Client: The site on this target, an Hpt domain protein from Rhodobacterales, poses an awkward chemical problem. Its helices display many acidic side chains right beside oily ones, so a binder has to answer negative charge and bury greasy surface at the same time. Here are the two chains.
Target sequence: MIDWARVRELQDEIGADDFGEIVEVFMEEVEAAIGALPDADKGSELEELMHLIKGCAWNLGFRELGKLCAAGEAAAEAGNGGSVDIDAVMQAFEAAQKVFTEGLQEQRVA
Starting binder: SRRRRERLERIIRLLEKLFERAEKAAEDEGEEERELIRRAVKIGRKAAENGDVEAAEEFEEYVRENGLPHLDVMILLIESVLKALQ

A model of the two together, with the target as the first chain:
Amino acid sequence: MIDWARVRELQDEIGADDFGEIVEVFMEEVEAAIGALPDADKGSELEELMHLIKGCAWNLGFRELGKLCAAGEAAAEAGNGGSVDIDAVMQAFEAAQKVFTEGLQEQRVA
Amino acid sequence: SRRRRERLERIIRLLEKLFERAEKAAEDEGEEERELIRRAVKIGRKAAENGDVEAAEEFEEYVRENGLPHLDVMILLIESVLKALQ
Repeated sequence: MIDWARVRELQDEIGADDFGEIVEVFMEEVEAAIGALPDADKGSELEELMHLIKGCAWNLGFRELGKLCAAGEAAAEAGNGGSVDIDAVMQAFEAAQKVFTEGLQEQRVA
Repeated sequence: SRRRRERLERIIRLLEKLFERAEKAAEDEGEEERELIRRAVKIGRKAAENGDVEAAEEFEEYVRENGLPHLDVMILLIESVLKALQ
């Protein structure tokens, strides 16, 4: 579910303090994008939202969410945004966010 | 809006920290690696500081072509800056 090797790689490259801030920024951006999905047009607005969530997902190791959003971005770009399963995206984010947050707390034990 | 501006400033500060960290880490590398990182950071700063869409595209291409995956997070943050400036 979570690519913890990617998470650790990113932590090492950025530094623990800055990584936490990046996580907060990306979570805020994904949460806003998720909230906008129900009312988004199925063309360029959906494409833009999928692109943003995909980027955050890949950097945080959210493999399933990243795959869904890459497919959604391509579908919206191709004029097929109506085929994108918004509920699946929302569910994948919620599942990944829970596992990620719990895993980070265990990893950061002082 | 006020919220949008505050988020933009936060992202810009984070980018500045990441640019400085990348430059500092490159000091421990060979000359070729240092040059690659310095050039990437120069392009990235131009993109973020000036809202320069062409520089942002150049940054992404440069990072991808030269195999600098540790800078991928900056691509996303720069895109977020450009979007906030719209």
How does the starting design go about it?

Consultant: It is an 86-residue helical minibinder that uses helix 1 and helix 4. On helix 1, the binder's Arg10 and Lys17 form salt bridges with the target's Glu24, Glu28 and Asp18, while Ile11, Leu14 and Leu18 cover Val25, Ile22 and Ile14. On helix 4, Val73, Leu76 and Leu77 gather around the target's Phe26. The structures and the effects I describe are all computed: each effect is a structure prediction model's judgement of the interface, and no experiment has confirmed any of them.

Client: Start with V73P + K83R, both on helix 4. What happens?

Consultant: The double mutant is predicted to bind more tightly, so it becomes the baseline. Val73 sits against the target's Ile22 and Phe26, whereas Pro73 rests on Leu10. Lys83 only grazes Leu52; Arg83 lies against it and adds a salt bridge with Glu29. That extra charge pairing may help, but the two substitutions come together and can't be credited separately.

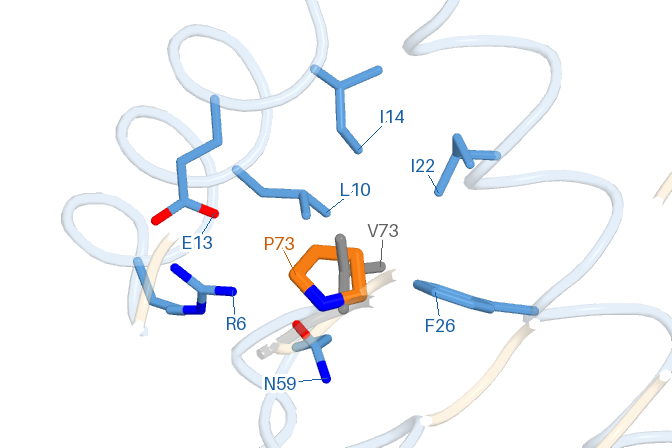
V73P, with the old side chain in gray, the new one in orange and target residues, including Leu10, Ile22 and Phe26, in blue. Only one of the repeated predictions is pictured each time, with dashes for its possible hydrogen bonds; a bond that most other predictions lack is treated as absent in the text.

Client: Next, K17S + R21H, two positions on helix 1.

Consultant: Predicted affinity stays about where it was, and the baseline stands. Ser17 replaces lysine's salt bridge to the target's Asp18 with a hydrogen bond. His21 still reaches the backbone of Glu13 and still touches Ile14, though arginine also reaches the backbone of Asp12 and Ile14. Since polar contact survives at both positions, a small net effect seems reasonable.

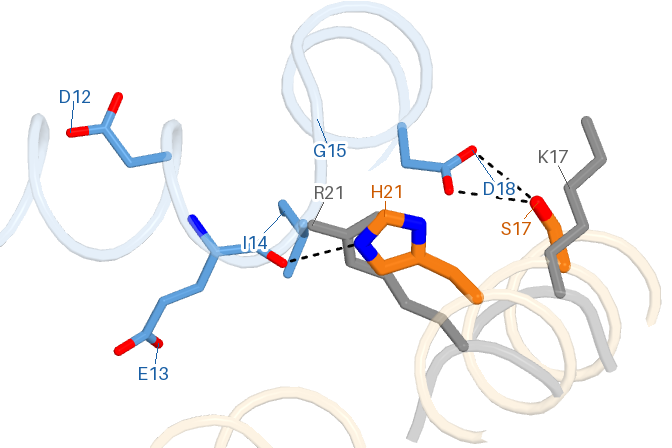
K17S and R21H beside the target's Asp12, Glu13, Ile14, Gly15 and Asp18.

Client: What if K17S is paired with L76T on helix 4 instead?

Consultant: This mutant is predicted to stabilize the complex, and both substitutions are carried forward. Ser17 again hydrogen-bonds to Asp18. Thr76 keeps leucine's contact with the target's Phe26 and Gly55, touches Cys56, and gains a hydrogen bond to Asn59. A side chain that is part oily and part polar plausibly suits that mixed patch, even though Arg83 loses its salt bridge with Glu29.

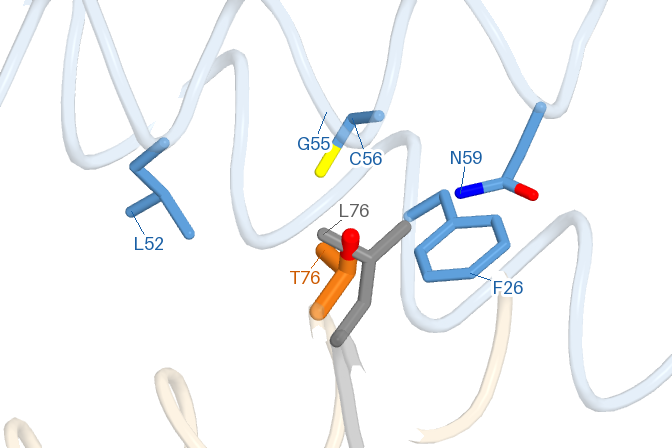
L76T near the target's Phe26, Leu52, Gly55, Cys56 and Asn59.

Client: Now R10Y on helix 1, together with E60D on helix 3.

Consultant: The pair is predicted to destabilize the complex, so neither substitution is kept. The baseline's Arg10 forms salt bridges with the target's Glu21, Glu24 and Glu28. Tyr10 manages a hydrogen bond to Glu21 and some contact with Val25. The likely reason is the loss of positive charge facing three acids. Residue 60 has no steady contact with the target in either form.

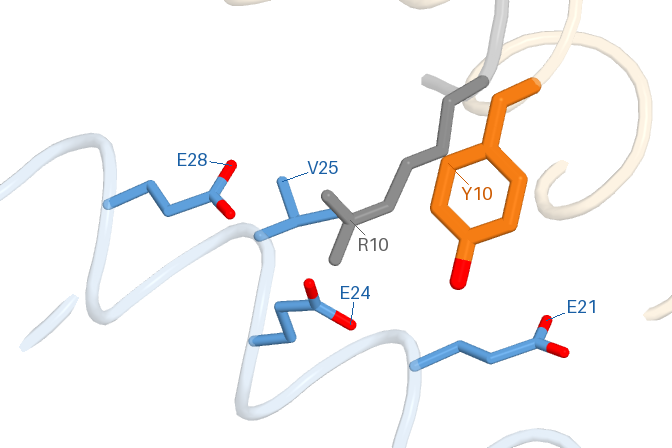
R10Y among the target's Glu21, Glu24, Val25 and Glu28.

Client: And R21L + D72N, one on each of the two binding helices?

Consultant: Predicted affinity falls sharply, and the baseline is unchanged. Arg21 hydrogen-bonds to the backbone of the target's Ile14 and lies against its side chain; Leu21 keeps only the oily contact. Losing that polar link probably hurts. Residue 72 grazes Asn59 whether it is Asp or Asn, so the contacts give little sign of what D72N contributes.

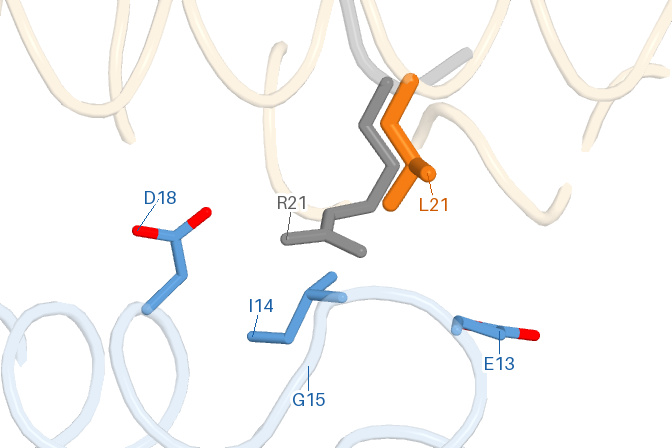
R21L beside the target's Glu13, Ile14, Gly15 and Asp18.

Client: Then L18Y on helix 1 with S80I on helix 4.

Consultant: Together they are predicted to bind more tightly, and this mutant is the new baseline. Tyr18 keeps leucine's contact with the target's Ile14 and adds Glu13, including a hydrogen bond. Ile80 gives up serine's hydrogen bond to Glu29 but covers Phe26 as well as Glu29. More oily surface against Phe26 is a plausible benefit, though the pair doesn't show which substitution matters more.

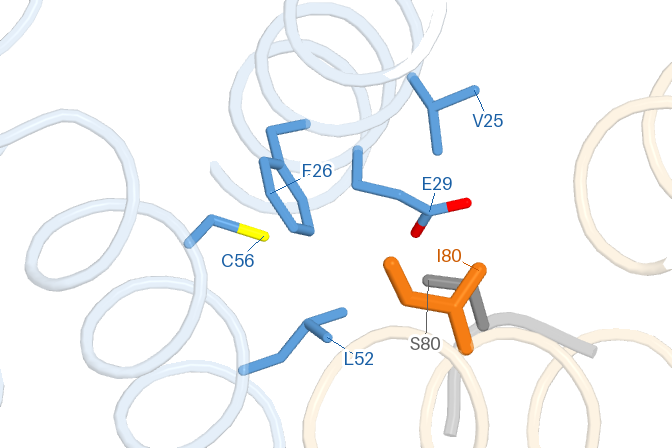
S80I near the target's Val25, Phe26, Glu29, Leu52 and Cys56.

Client: On that baseline, R21H + D72N?

Consultant: This mutant is predicted to stabilize the complex, and it takes over as the baseline. His21 hydrogen-bonds to the backbone of the target's Asp12, where arginine used that of Ile14, and it still rests on Ile14. Residue 72 again only brushes Asn59. Histidine may suit the spot by combining a polar group with a flat ring, but D72N can't be ruled out as a contributor.

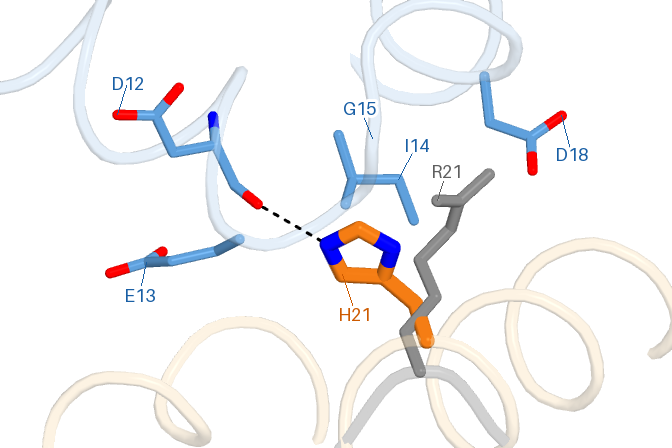
R21H beside the target's Asp12, Glu13, Ile14, Gly15 and Asp18.

Client: What about R13E on helix 1 with E79L on helix 4?

Consultant: The double mutant is predicted to bind more weakly and is dropped. Arg13 lightly touches the target's Glu21, while Glu13 has no steady contact. At position 79, glutamate's hydrogen bond to the target's His51 gives way to leucine's slight contact with His51 and Leu52. Putting a negative charge near an acidic surface is one likely cost; the pair doesn't settle how much each change contributes.

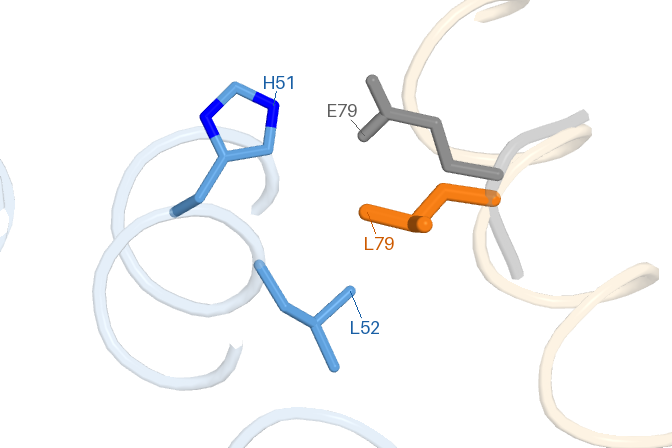
E79L near the target's His51 and Leu52.

Client: I11Y on helix 1, plus E79Q?

Consultant: The prediction shows no real change, so the baseline stays. Tyr11 still covers the target's Val25, as isoleucine does, and adds a hydrogen bond to Glu29. Elsewhere, though, the binder's Arg7 loses its salt bridges with Glu28 and Glu29, and Gln79 no longer bonds to His51. Gains and losses may simply cancel.

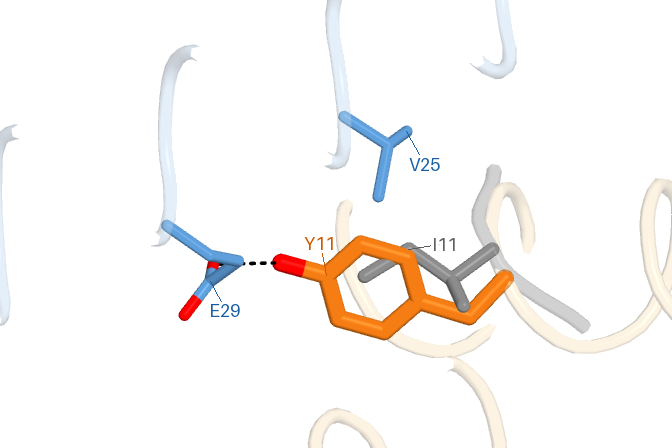
I11Y beside the target's Val25 and Glu29.

Client: Next are two neighbors in the contact surface of helix 4, L77K + I80N.

Consultant: This pair is predicted to destabilize the complex strongly, and the baseline is kept. Leu77 covers the target's Ile22 and Phe26, and Ile80 covers Phe26 and Glu29. For the mutant, the model can't settle on how the two proteins meet, so its new contacts can't be read. A charged and a polar side chain replacing two oily ones against Phe26 is the probable cause.

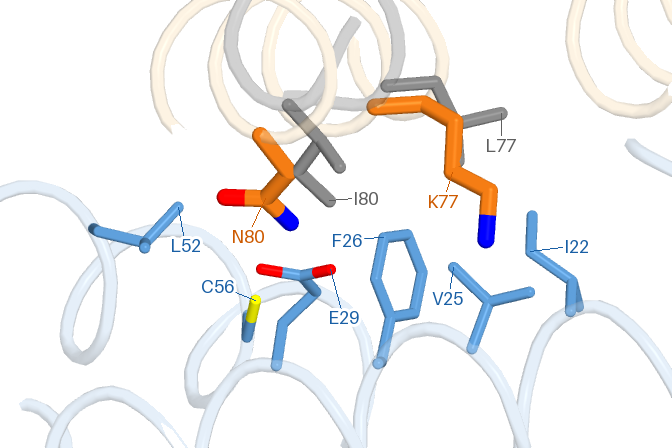
L77K and I80N laid onto the earlier design's pose, near the target's Ile22, Val25, Phe26, Glu29, Leu52 and Cys56.

Client: Y18A + A25L, both on helix 1?

Consultant: Predicted affinity rises, and both substitutions join the baseline. The contacts don't plainly explain it. Tyr18 lies against the target's Glu13, Ile14 and Ile22, while Ala18 hardly meets Ile14, and Leu25 only skims Asp12. Pro73, however, now reaches Glu13 and Ile14, so a smaller residue 18 may be offset by contact from helix 4.

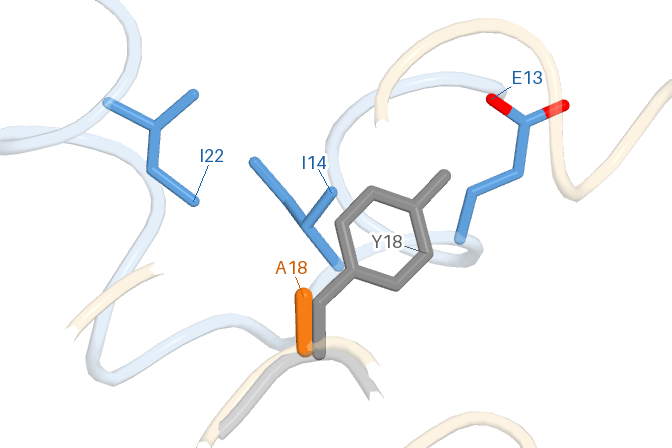
Y18A near the target's Glu13, Ile14 and Ile22.

Client: L14Y on helix 1 with P73A on helix 4?

Consultant: The complex is predicted to be strongly destabilized, so the baseline holds. Tyr14 stays on the target's Glu21 and Ile22, picks up Val25 and a hydrogen bond to Glu21, but leaves Asp18. Pro73 touches Leu10, Glu13, Ile14 and Asn59; Ala73 retains only a hydrogen bond from its own backbone to Glu13. The lost side-chain surface at 73 looks costly, although L14Y may share the blame.

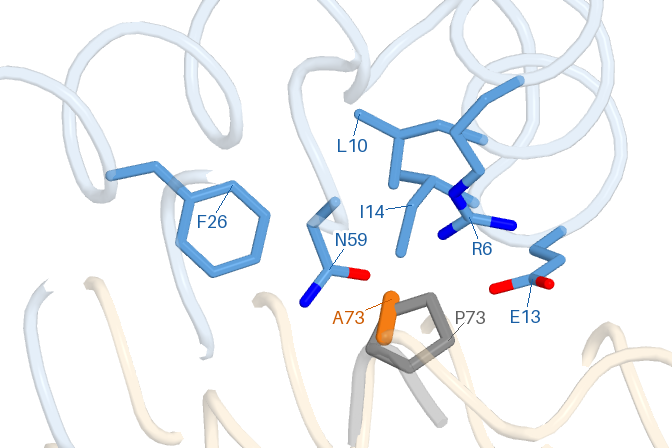
P73A among the target's Arg6, Leu10, Glu13, Ile14, Phe26 and Asn59.

Client: Back on helix 1, R7A + S17P.

Consultant: The mutant is predicted to bind much more weakly, and it is set aside. Arg7 forms salt bridges with the target's Glu28 and Glu29, and Ala7 has no steady contact. Pro17 also loses serine's hydrogen bond to Asp18, leaving a faint touch. Removing positive charge opposite two acids is a likely part of the damage, but S17P isn't isolated.

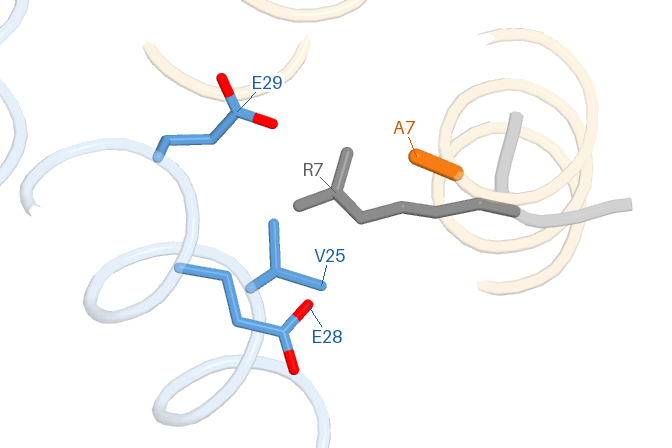
R7A near the target's Val25, Glu28 and Glu29.

Client: R7P + I80M?

Consultant: Here too the complex is predicted to be destabilized, though less severely, and the baseline remains. Pro7 loses both of arginine's salt bridges. Met80 keeps isoleucine's contacts with the target's Phe26 and Glu29 and even adds Val25. With oily contact preserved at 80, the missing charge at 7 is the likelier problem, though not a proven one.

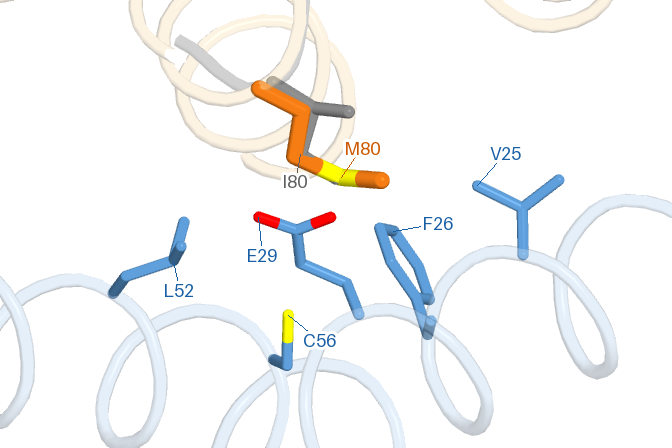
I80M beside the target's Val25, Phe26, Glu29, Leu52 and Cys56.

Client: H70M + E79T, both on helix 4?

Consultant: Predicted affinity barely moves, and the baseline is retained. Met70 covers the target's Glu13 just as histidine does. Thr79 gives up the hydrogen bond to His51 and only glances against Leu52. That bond is probably worth little.

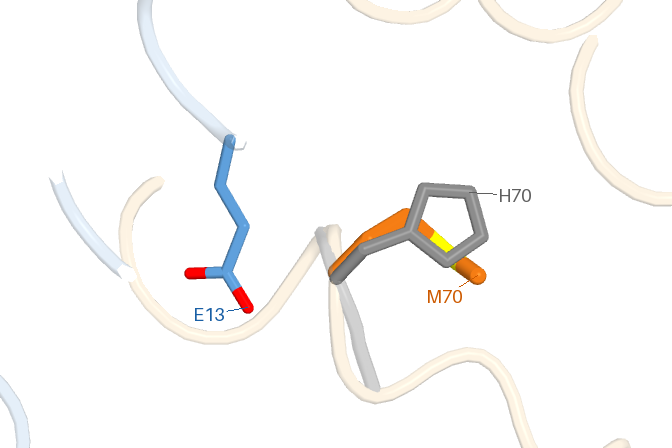
H70M beside the target's Glu13.

Client: I11V on helix 1, with P69R near helix 4's start?

Consultant: This pair is predicted to be neutral, so nothing is carried forward. Val11 still covers the target's Val25, and residue 69 stays at the fringe of Glu13 in both forms. Valine is slightly smaller than isoleucine but just as oily, which fits the lack of change.

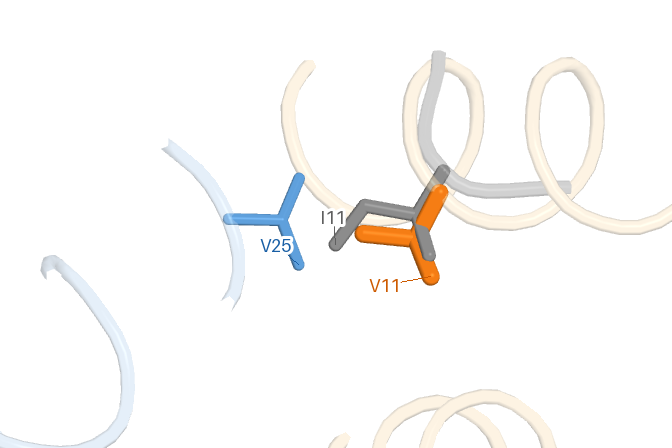
I11V beside the target's Val25.

Client: And P73N + L77S, on helix 4?

Consultant: The mutant is predicted to destabilize the complex strongly, and the baseline is left as it was. Asn73 keeps the target's Leu10 and hydrogen-bonds to Glu13 but loses Ile14 and Asn59. Ser77 merely skims Ile22 and Phe26, where leucine sits firmly on Phe26. Swapping oily surface for polar groups at both positions is the probable reason.

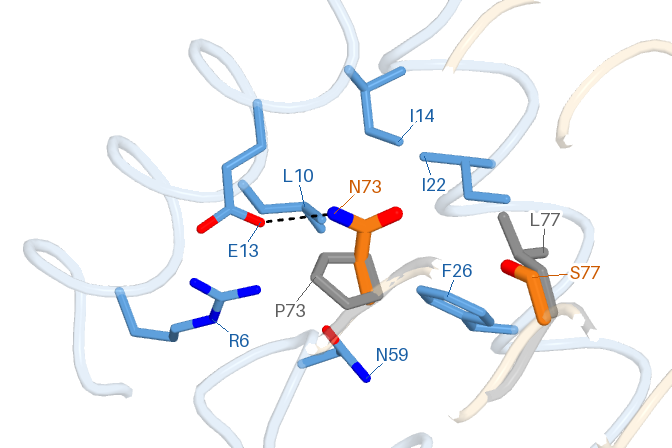
P73N and L77S among the target's Arg6, Leu10, Glu13, Ile14, Ile22, Phe26 and Asn59.

Client: So which design comes out best overall?

Consultant: The baseline set by Y18A + A25L. Relative to the start it carries K17S, L18A, R21H, A25L, D72N, V73P, L76T, S80I and K83R, and it is predicted to bind far more tightly.
Final binder: SRRRRERLERIIRLLESAFEHAEKLAEDEGEEERELIRRAVKIGRKAAENGDVEAAEEFEEYVRENGLPHLNPMITLIEIVLRALQ

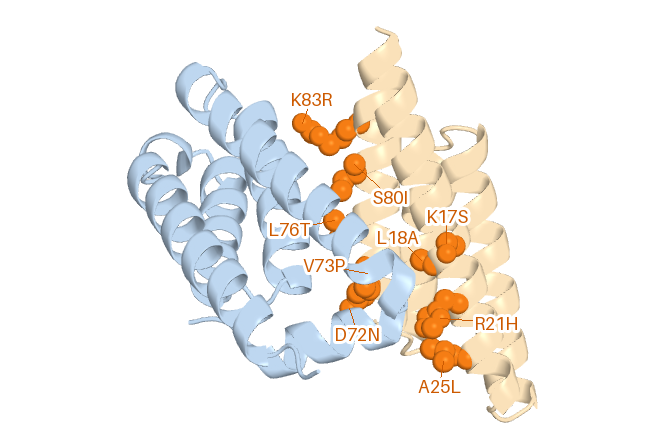
The whole final complex, with the target in pale blue, the binder in pale orange and the side chains that differ from the start as orange spheres.

Client: What does this target want from a binder?

Consultant: The predictions favor two cooperating helices. On helix 1, keep arginine at 7 and 10 to face the target's Glu21, Glu24, Glu28 and Glu29; every replacement tried there comes with a predicted loss, though always alongside another substitution. Keep an oily residue at 11 over Val25, where isoleucine, valine and tyrosine all seem acceptable, and leucine at 14, whose only replacement is tested together with P73A. Serine at 17 works well opposite Asp18. Position 21 favors a side chain that can hydrogen-bond to the target's backbone near Asp12 to Ile14: histidine does well, leucine poorly.

On helix 4, proline at 73 is favored over alanine and asparagine, with the caution that each comparison includes a second change. Leucine at 77 and isoleucine at 80 cover Phe26, and threonine at 76 combines oily contact with a hydrogen bond to Asn59. Positions 70 and 79 are more forgiving, since methionine at 70 and glutamine or threonine at 79 cost little in the pairs tried.

What to avoid is polar or charged substitution over Phe26, loss of positive charge opposite the glutamates, and probably new negative charge beside them. Counting contacts isn't enough either: Ala18 touches less than Tyr18, yet its mutant is predicted to bind more tightly.